# Editing a minibinder against mouse Ephrin-A1

The starting design was a 64-residue minibinder that laid two helices against the receptor-binding domain of mouse Ephrin-A1. All structures and binding effects here were computed, so they are presumably reasonable guesses, but none was measured.

Target sequence: ADRHIVFWNSSNPKFREEDYTVHVQLNDYLDIICPHYEDDSVADAAMERYTLYMVEHQEYVACQPQSKDQVRWNCNRPSAKHGPEKLSEKFQRFTPFILGKEFKEGHSYYYISKPIYHQESQCLKLKVTVNGKITHNPQAHVNP

Starting design: QSYEEMIRDYPEAIVNYIRQVQAELESSNLSPDEVEERILDTEILVEQFRNVVELAIEEEEEEQ

In silico complex, binder last:
């Protein structure tokens, strides 16, 4: 199983792409790394903080969650002494934990964020595609 | 399900999972990769419980 990393902050140029997509296999892991500031050179009010949502495609396109039930994690401790906080997902078909989600081969899953206190004009959003149900012929599977 | 209900109910589910892993380690010939997977999965379950606790604290502070 492979481990994928996404740095969730406005300076990550991947978020300026129209459809920032991470491709995973079933049972791979994804770490979404929250913004973190190790010293006091950044004013507290300028520190990025995000509520992360897992949403359907329509909310992803609109960059607008429908309800608080879609909250997946709050990136709200940008000065934590132990280092950056993270949301870790395992893309497994079944999970023993209620906050764990079931993920299916061949499906895509969508994450968006909303700033908690700072101003943010850019929609930070991510598409995660779980590969599978696709033939084992590499020439038939073109990944942009 | 409210965060308070999740905080009440999830410790037993987490402990049951850890006991399942313990039993596998004692009775099965897990490969090194399988052992690592069990460890990573355990870490994720504990992290998810921490996340629920932190979300509950933040919700309470917003109501204050």
């Amino acid at each position: 199983a492979d481990r994928h990393i996404v740095f969730w902050n406005s300076s990550n140029p991947k978020f300026r792409e129209e459809d920032y997509t991470v491709h995973v296999q079933l049972n791979d892991y994804l770490d979404i790394i929250c913004p973190h500031y190790e010293d006091d050179s950044v004013a507290d009010a300028a520190m990025e903080r995000y509520t992360l949502y897992m949403v359907e495609h329509q909310e992803y396109v609109a960059c607008q969650p429908q309800s608080k039930d879609q909250v997946r994690w709050n990136c709200n401790r940008p000065s934590a002494k132990h280092g950056p906080e993270k949301l870790s997902e395992k893309f497994q078909r079944f999970t023993p934990f209620i906050l764990g989600k079931e993920f299916k081969e061949g499906h895509s899953y969508y994450y968006i964020s909303k700033p908690i206190y700072h101003q943010e004009s850019q929609c930070l959003k991510l598409k995660v595609t779980v590969n599978g149900k696709i033939t084992h012929n590499p020439q038939a599977h073109v990944n942009p | 399900q409210s965060y308070e209900e999740m905080i009440r109910d999830y410790p037993e589910a987490i402990v049951n999972y850890i006991r399942q892993v313990q039993a596998e380690l004692e009775s099965s010939n897990l490969s090194p990769d399988e052992v690592e997977e069990r460890i990573l999965d355990t870490e994720i379950l504990v992290e998810q419980f921490r996340n629920v606790v932190e979300l509950a604290i933040e919700e309470e502070e917003e109501e204050q």

Helix 1 leaned on the target loop around F97 and I98. Helix 2 touched that loop too and ran across the target's strands, from Y29 and K90 past S88 to W73 and N74.

1. The first candidate combined A13→M in helix 1 with N51→L in helix 2. A13 had no steady target contact, while N51 rested on target W73. The pair far outperformed the start in silico and became the running best. M13 now reached target F97 and I98, and L51 lay against R72 and W73. Added hydrophobic packing probably helped, though neither edit was tested alone.

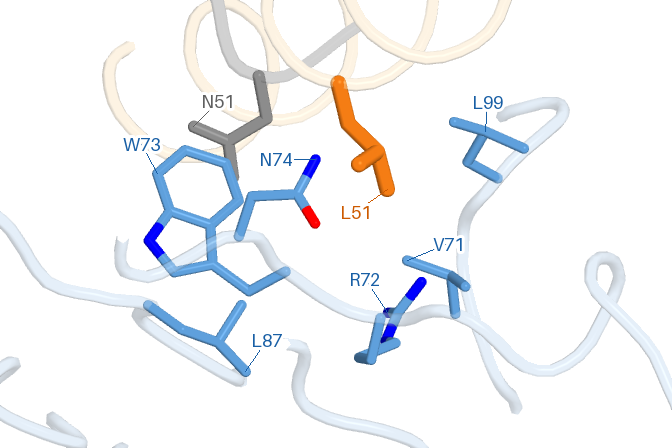
Binder edit N51→L, with the old side chain gray, the new one orange, and target residues including R72 and W73 blue. The close-ups each come from a single predicted structure, whose polar contacts are dashed; the discussion ignores those that don't recur across predictions.

2. Next came Y10→S and E47→D. Y10, in helix 1, touched target I98 and L99 and hydrogen-bonded to the L99 backbone; E47, in helix 2, touched target W73 and bonded to the S88 backbone. Predicted binding hardly moved, and the running best stood. The shorter side chains kept contact with I98 and W73 but lost both hydrogen bonds. New packing elsewhere, including binder M6 on target L99, may have compensated.

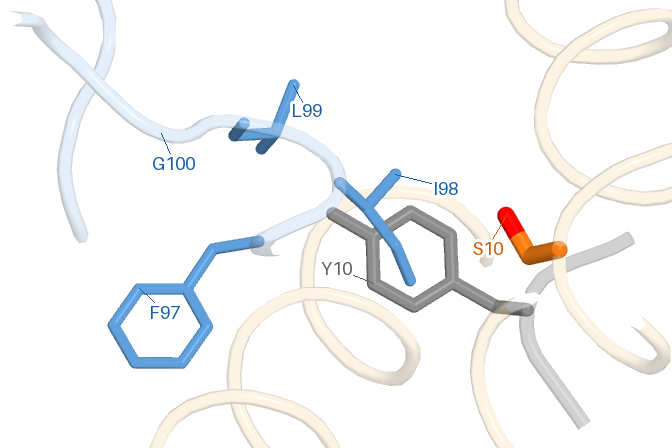
Binder edit Y10→S beside target F97, I98, L99 and G100.

3. Y17→F removed the hydroxyl from a helix 1 ring that sat against target F97. The candidate tied with the running best in silico and was set aside. F17 still met F97, suggesting that the ring sufficed for this contact.

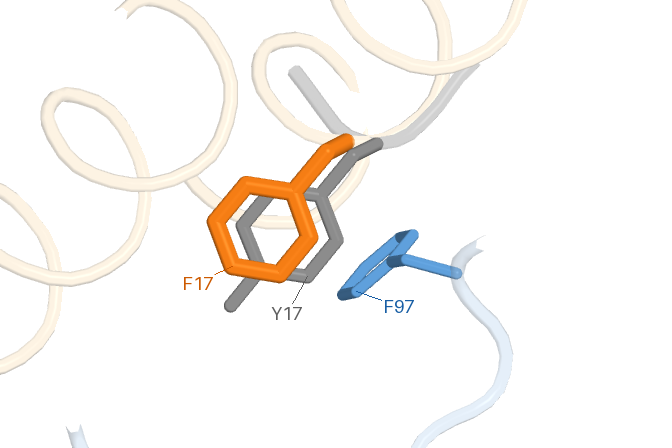
Binder edit Y17→F next to target F97.

4. Q48→D put a negative charge on helix 2 where glutamine had touched target L99. Binding was predicted to stay about the same, so the edit was dropped. D48 kept that contact and formed a salt bridge with target R72, whose benefit was perhaps offset by the cost of stripping water from the charges.

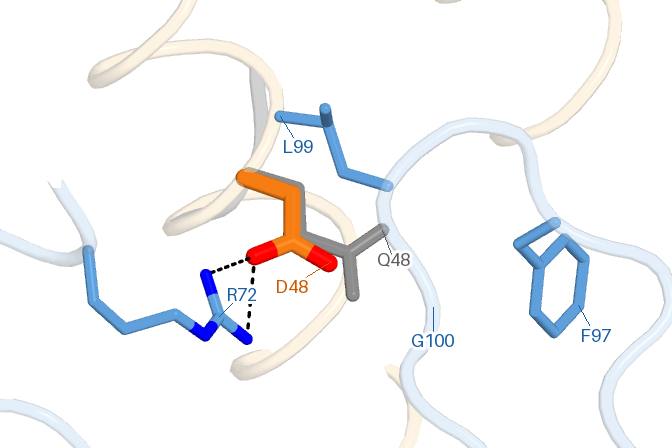
Binder edit Q48→D with target R72 and L99.

5. This candidate paired D41→F with E58→D, both in helix 2. D41 hydrogen-bonded to target Y29 and formed a salt bridge with K90; E58 only grazed target K68 and N74. The edits were predicted to impair binding severely and were discarded. No reliable bound arrangement emerged, leaving no new contacts to read. Phenylalanine can make neither of D41's polar links, which is a plausible but unisolated cause.

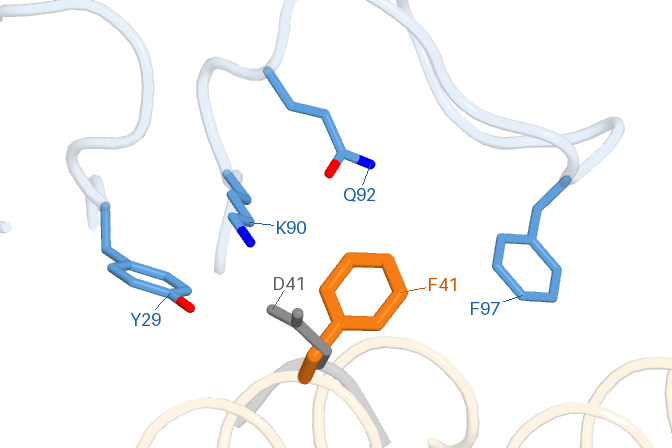
Binder edit D41→F near target Y29 and K90.

6. E47→Q neutralized the residue that touched target W73 and bonded to the S88 backbone. This single edit outperformed the running best in silico and was carried forward. Q47 kept both contacts, nestled against target L87 and S88, and added a hydrogen bond to the S88 side chain. An amide can donate as well as accept hydrogen bonds, which likely suited this strand.

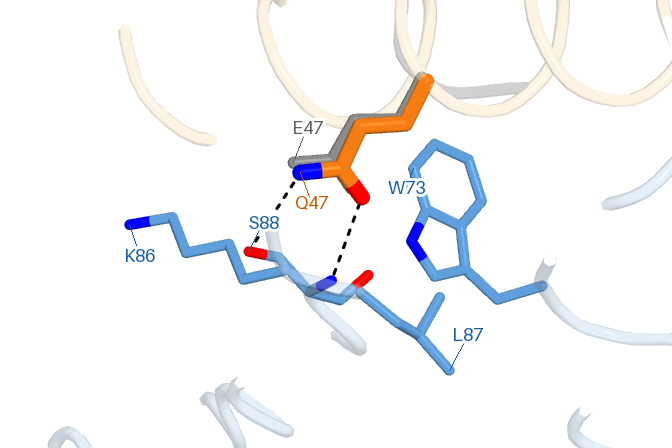
Binder edit E47→Q with target W73, K86, L87 and S88.

7. D9→M, I39→V, L40→M and Q48→D came together. D9 brushed target I98, I39 had no steady partner, L40 lay on target R3 and Y29, and Q48 on L99. The computed result was essentially a draw, and none was kept. M9 settled on I98, M40 preserved leucine's contacts, and D48 again paired with target R72. Binder Q47 lost its bond to the S88 side chain, possibly cancelling any gain.

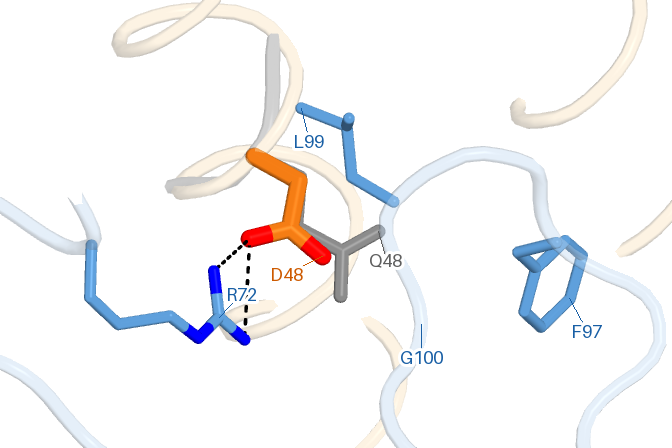
Binder edit Q48→D among target R72, F97, L99 and G100.

8. The next edits were Y10→M, E36→W, Q47→E and Q48→Y. On the target, Y10 held I98 and L99, E36 skimmed R3, Q47 bonded to S88, and Q48 touched L99. In silico, the candidate underperformed by a wide margin and was dropped. M10 had no steady contact, E47 retained only L87, and W36 still just skimmed R3. Y48 bonded to target R72 and met F97 and G100. Loosening the hold on both loop and strand may explain the loss, although candidate 2 had tolerated shedding hydrogen bonds at positions 10 and 47.

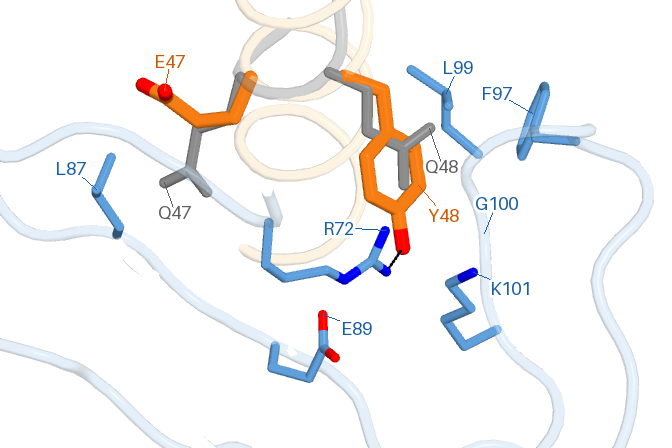
Binder edits Q48→Y and Q47→E near target R72, L87, F97 and G100.

9. Along helix 2 came E37→L, L40→F, Q47→D and E54→L. E37 and L40 touched target Y29, while Q47 and E54 hydrogen-bonded to target S88 and N74, respectively. The set was predicted to impair binding greatly, so the running best stayed. L37 and F40 still met Y29, but D47 touched only target W73, and L54 lay on N74 without bonding. The lost polar links probably contributed, as might binder L51's lost contact with W73.

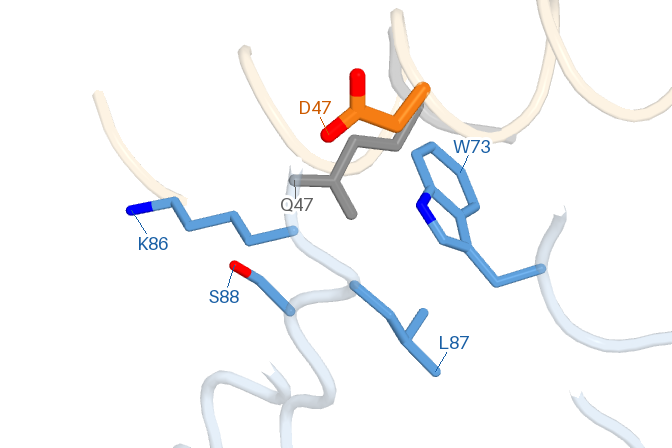
Binder edit Q47→D beside target W73, L87 and S88.

10. Another candidate carried Q1→V, D41→E, I44→R and R50→T. Q1 hardly reached target I98, D41 linked target Y29 and K90, I44 covered Y29 and S88, and R50 touched W73 and R77 while pairing with E85. It heavily underperformed the running best in silico and was set aside. E41 traded its polar links for contact with target F97, R44 bonded to target Q92, and T50 kept only W73. Placing arginine beside the positive K90 may have unsettled this patch, but the causes could not be separated.

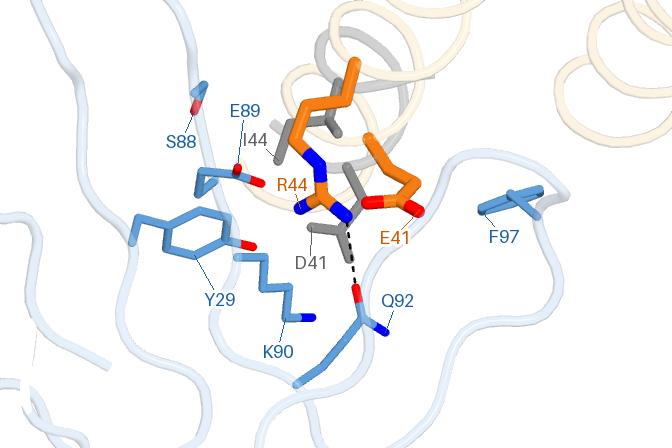
Binder edits I44→R and D41→E with target Y29, S88, K90, Q92 and F97.

11. I7→V, S27→A, P32→A and E63→A all changed helical residues without steady target contacts. They were predicted to impair binding slightly and were not kept. The replacements also stayed clear of the target. Binder Q47 lost its contact with target L87 and a bond to S88, hinting at an indirect effect.

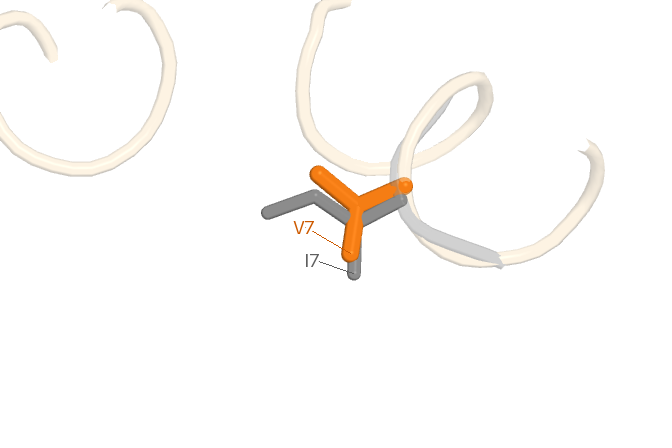
Binder edit I7→V, with no target residue close enough to draw.

12. Y17→F returned alongside V21→T, P32→L and I39→A. Of the old residues, only Y17 steadily touched the target, at F97. This candidate slightly outperformed the running best in silico and replaced it. F17 kept the ring contact, and binder E43 gained a salt bridge with target K86. The contacts did not clearly explain the gain: Y17→F alone had been neutral, and that bridge had also appeared in candidate 11.

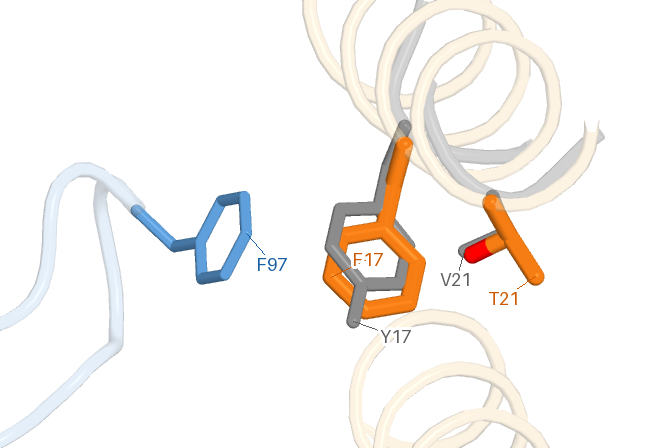
Binder edits Y17→F and V21→T with target F97.

13. Q1→V and E43→D altered a terminal residue that grazed target I98 and the helix 2 partner of target K86. Predicted binding was about level, and the running best remained. V1 made no steady contact, and the shorter D43 lost the salt bridge, suggesting that this bridge contributed little.

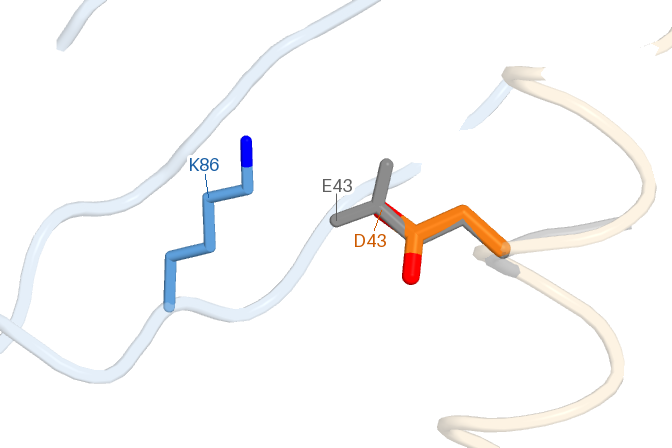
Binder edit E43→D beside target K86.

14. L40→Y, D41→Q, L45→M and E62→T all fell in helix 2. On the target, L40 touched R3 and Y29, D41 linked Y29 and K90, L45 met F97, and E62 paired with K68. The combination underperformed sharply in silico and was discarded. Y40 and M45 preserved their packing, but Q41 and T62 barely reached their former partners. Losing D41's links was again a likely cause, possibly with the K68 bridge.

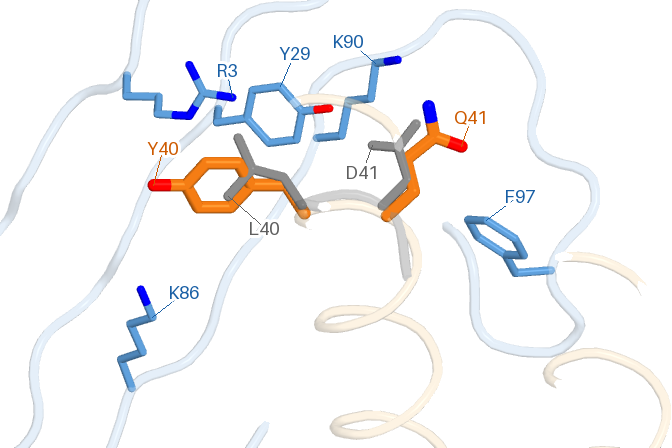
Binder edits L40→Y and D41→Q near target R3, Y29 and K90.

The overall best was candidate 12, which far outperformed the start in silico and had a confidently predicted interface. It carried A13→M, Y17→F, V21→T, P32→L, I39→A, E47→Q and N51→L.

Final design: QSYEEMIRDYPEMIVNFIRQTQAELESSNLSLDEVEERALDTEILVQQFRLVVELAIEEEEEEQ

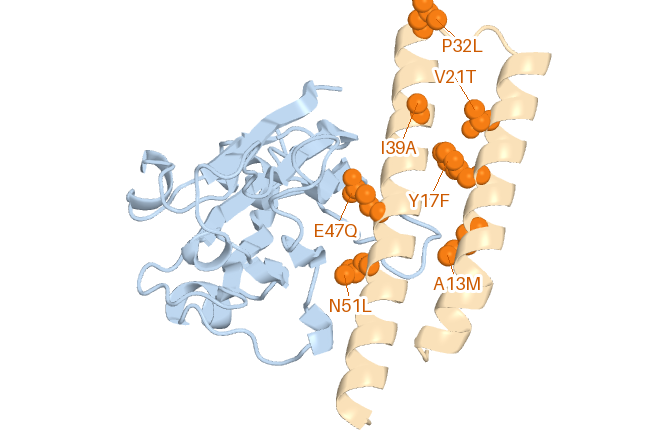
The final complex, with the target pale blue, the binder pale orange, and side chains that differ from the start as orange spheres.

So what did this target want? The predictions favored hydrophobic side chains at binder positions 13 and 51, introduced together: methionine against target F97 and I98, and leucine against R72 and W73. At position 47 they preferred glutamine to glutamate for hydrogen bonding to target S88, the only gain traced to a single edit. Either tyrosine or phenylalanine served at position 17.

They also favored keeping binder D41 between target Y29 and K90, flanked by hydrophobic residues at 40 and 44. Every candidate that replaced D41, even with glutamate, fared far worse in silico, though each carried other edits. The predictions thus argued against disturbing that patch, returning an acid to position 47, or counting on an extra salt bridge to improve binding.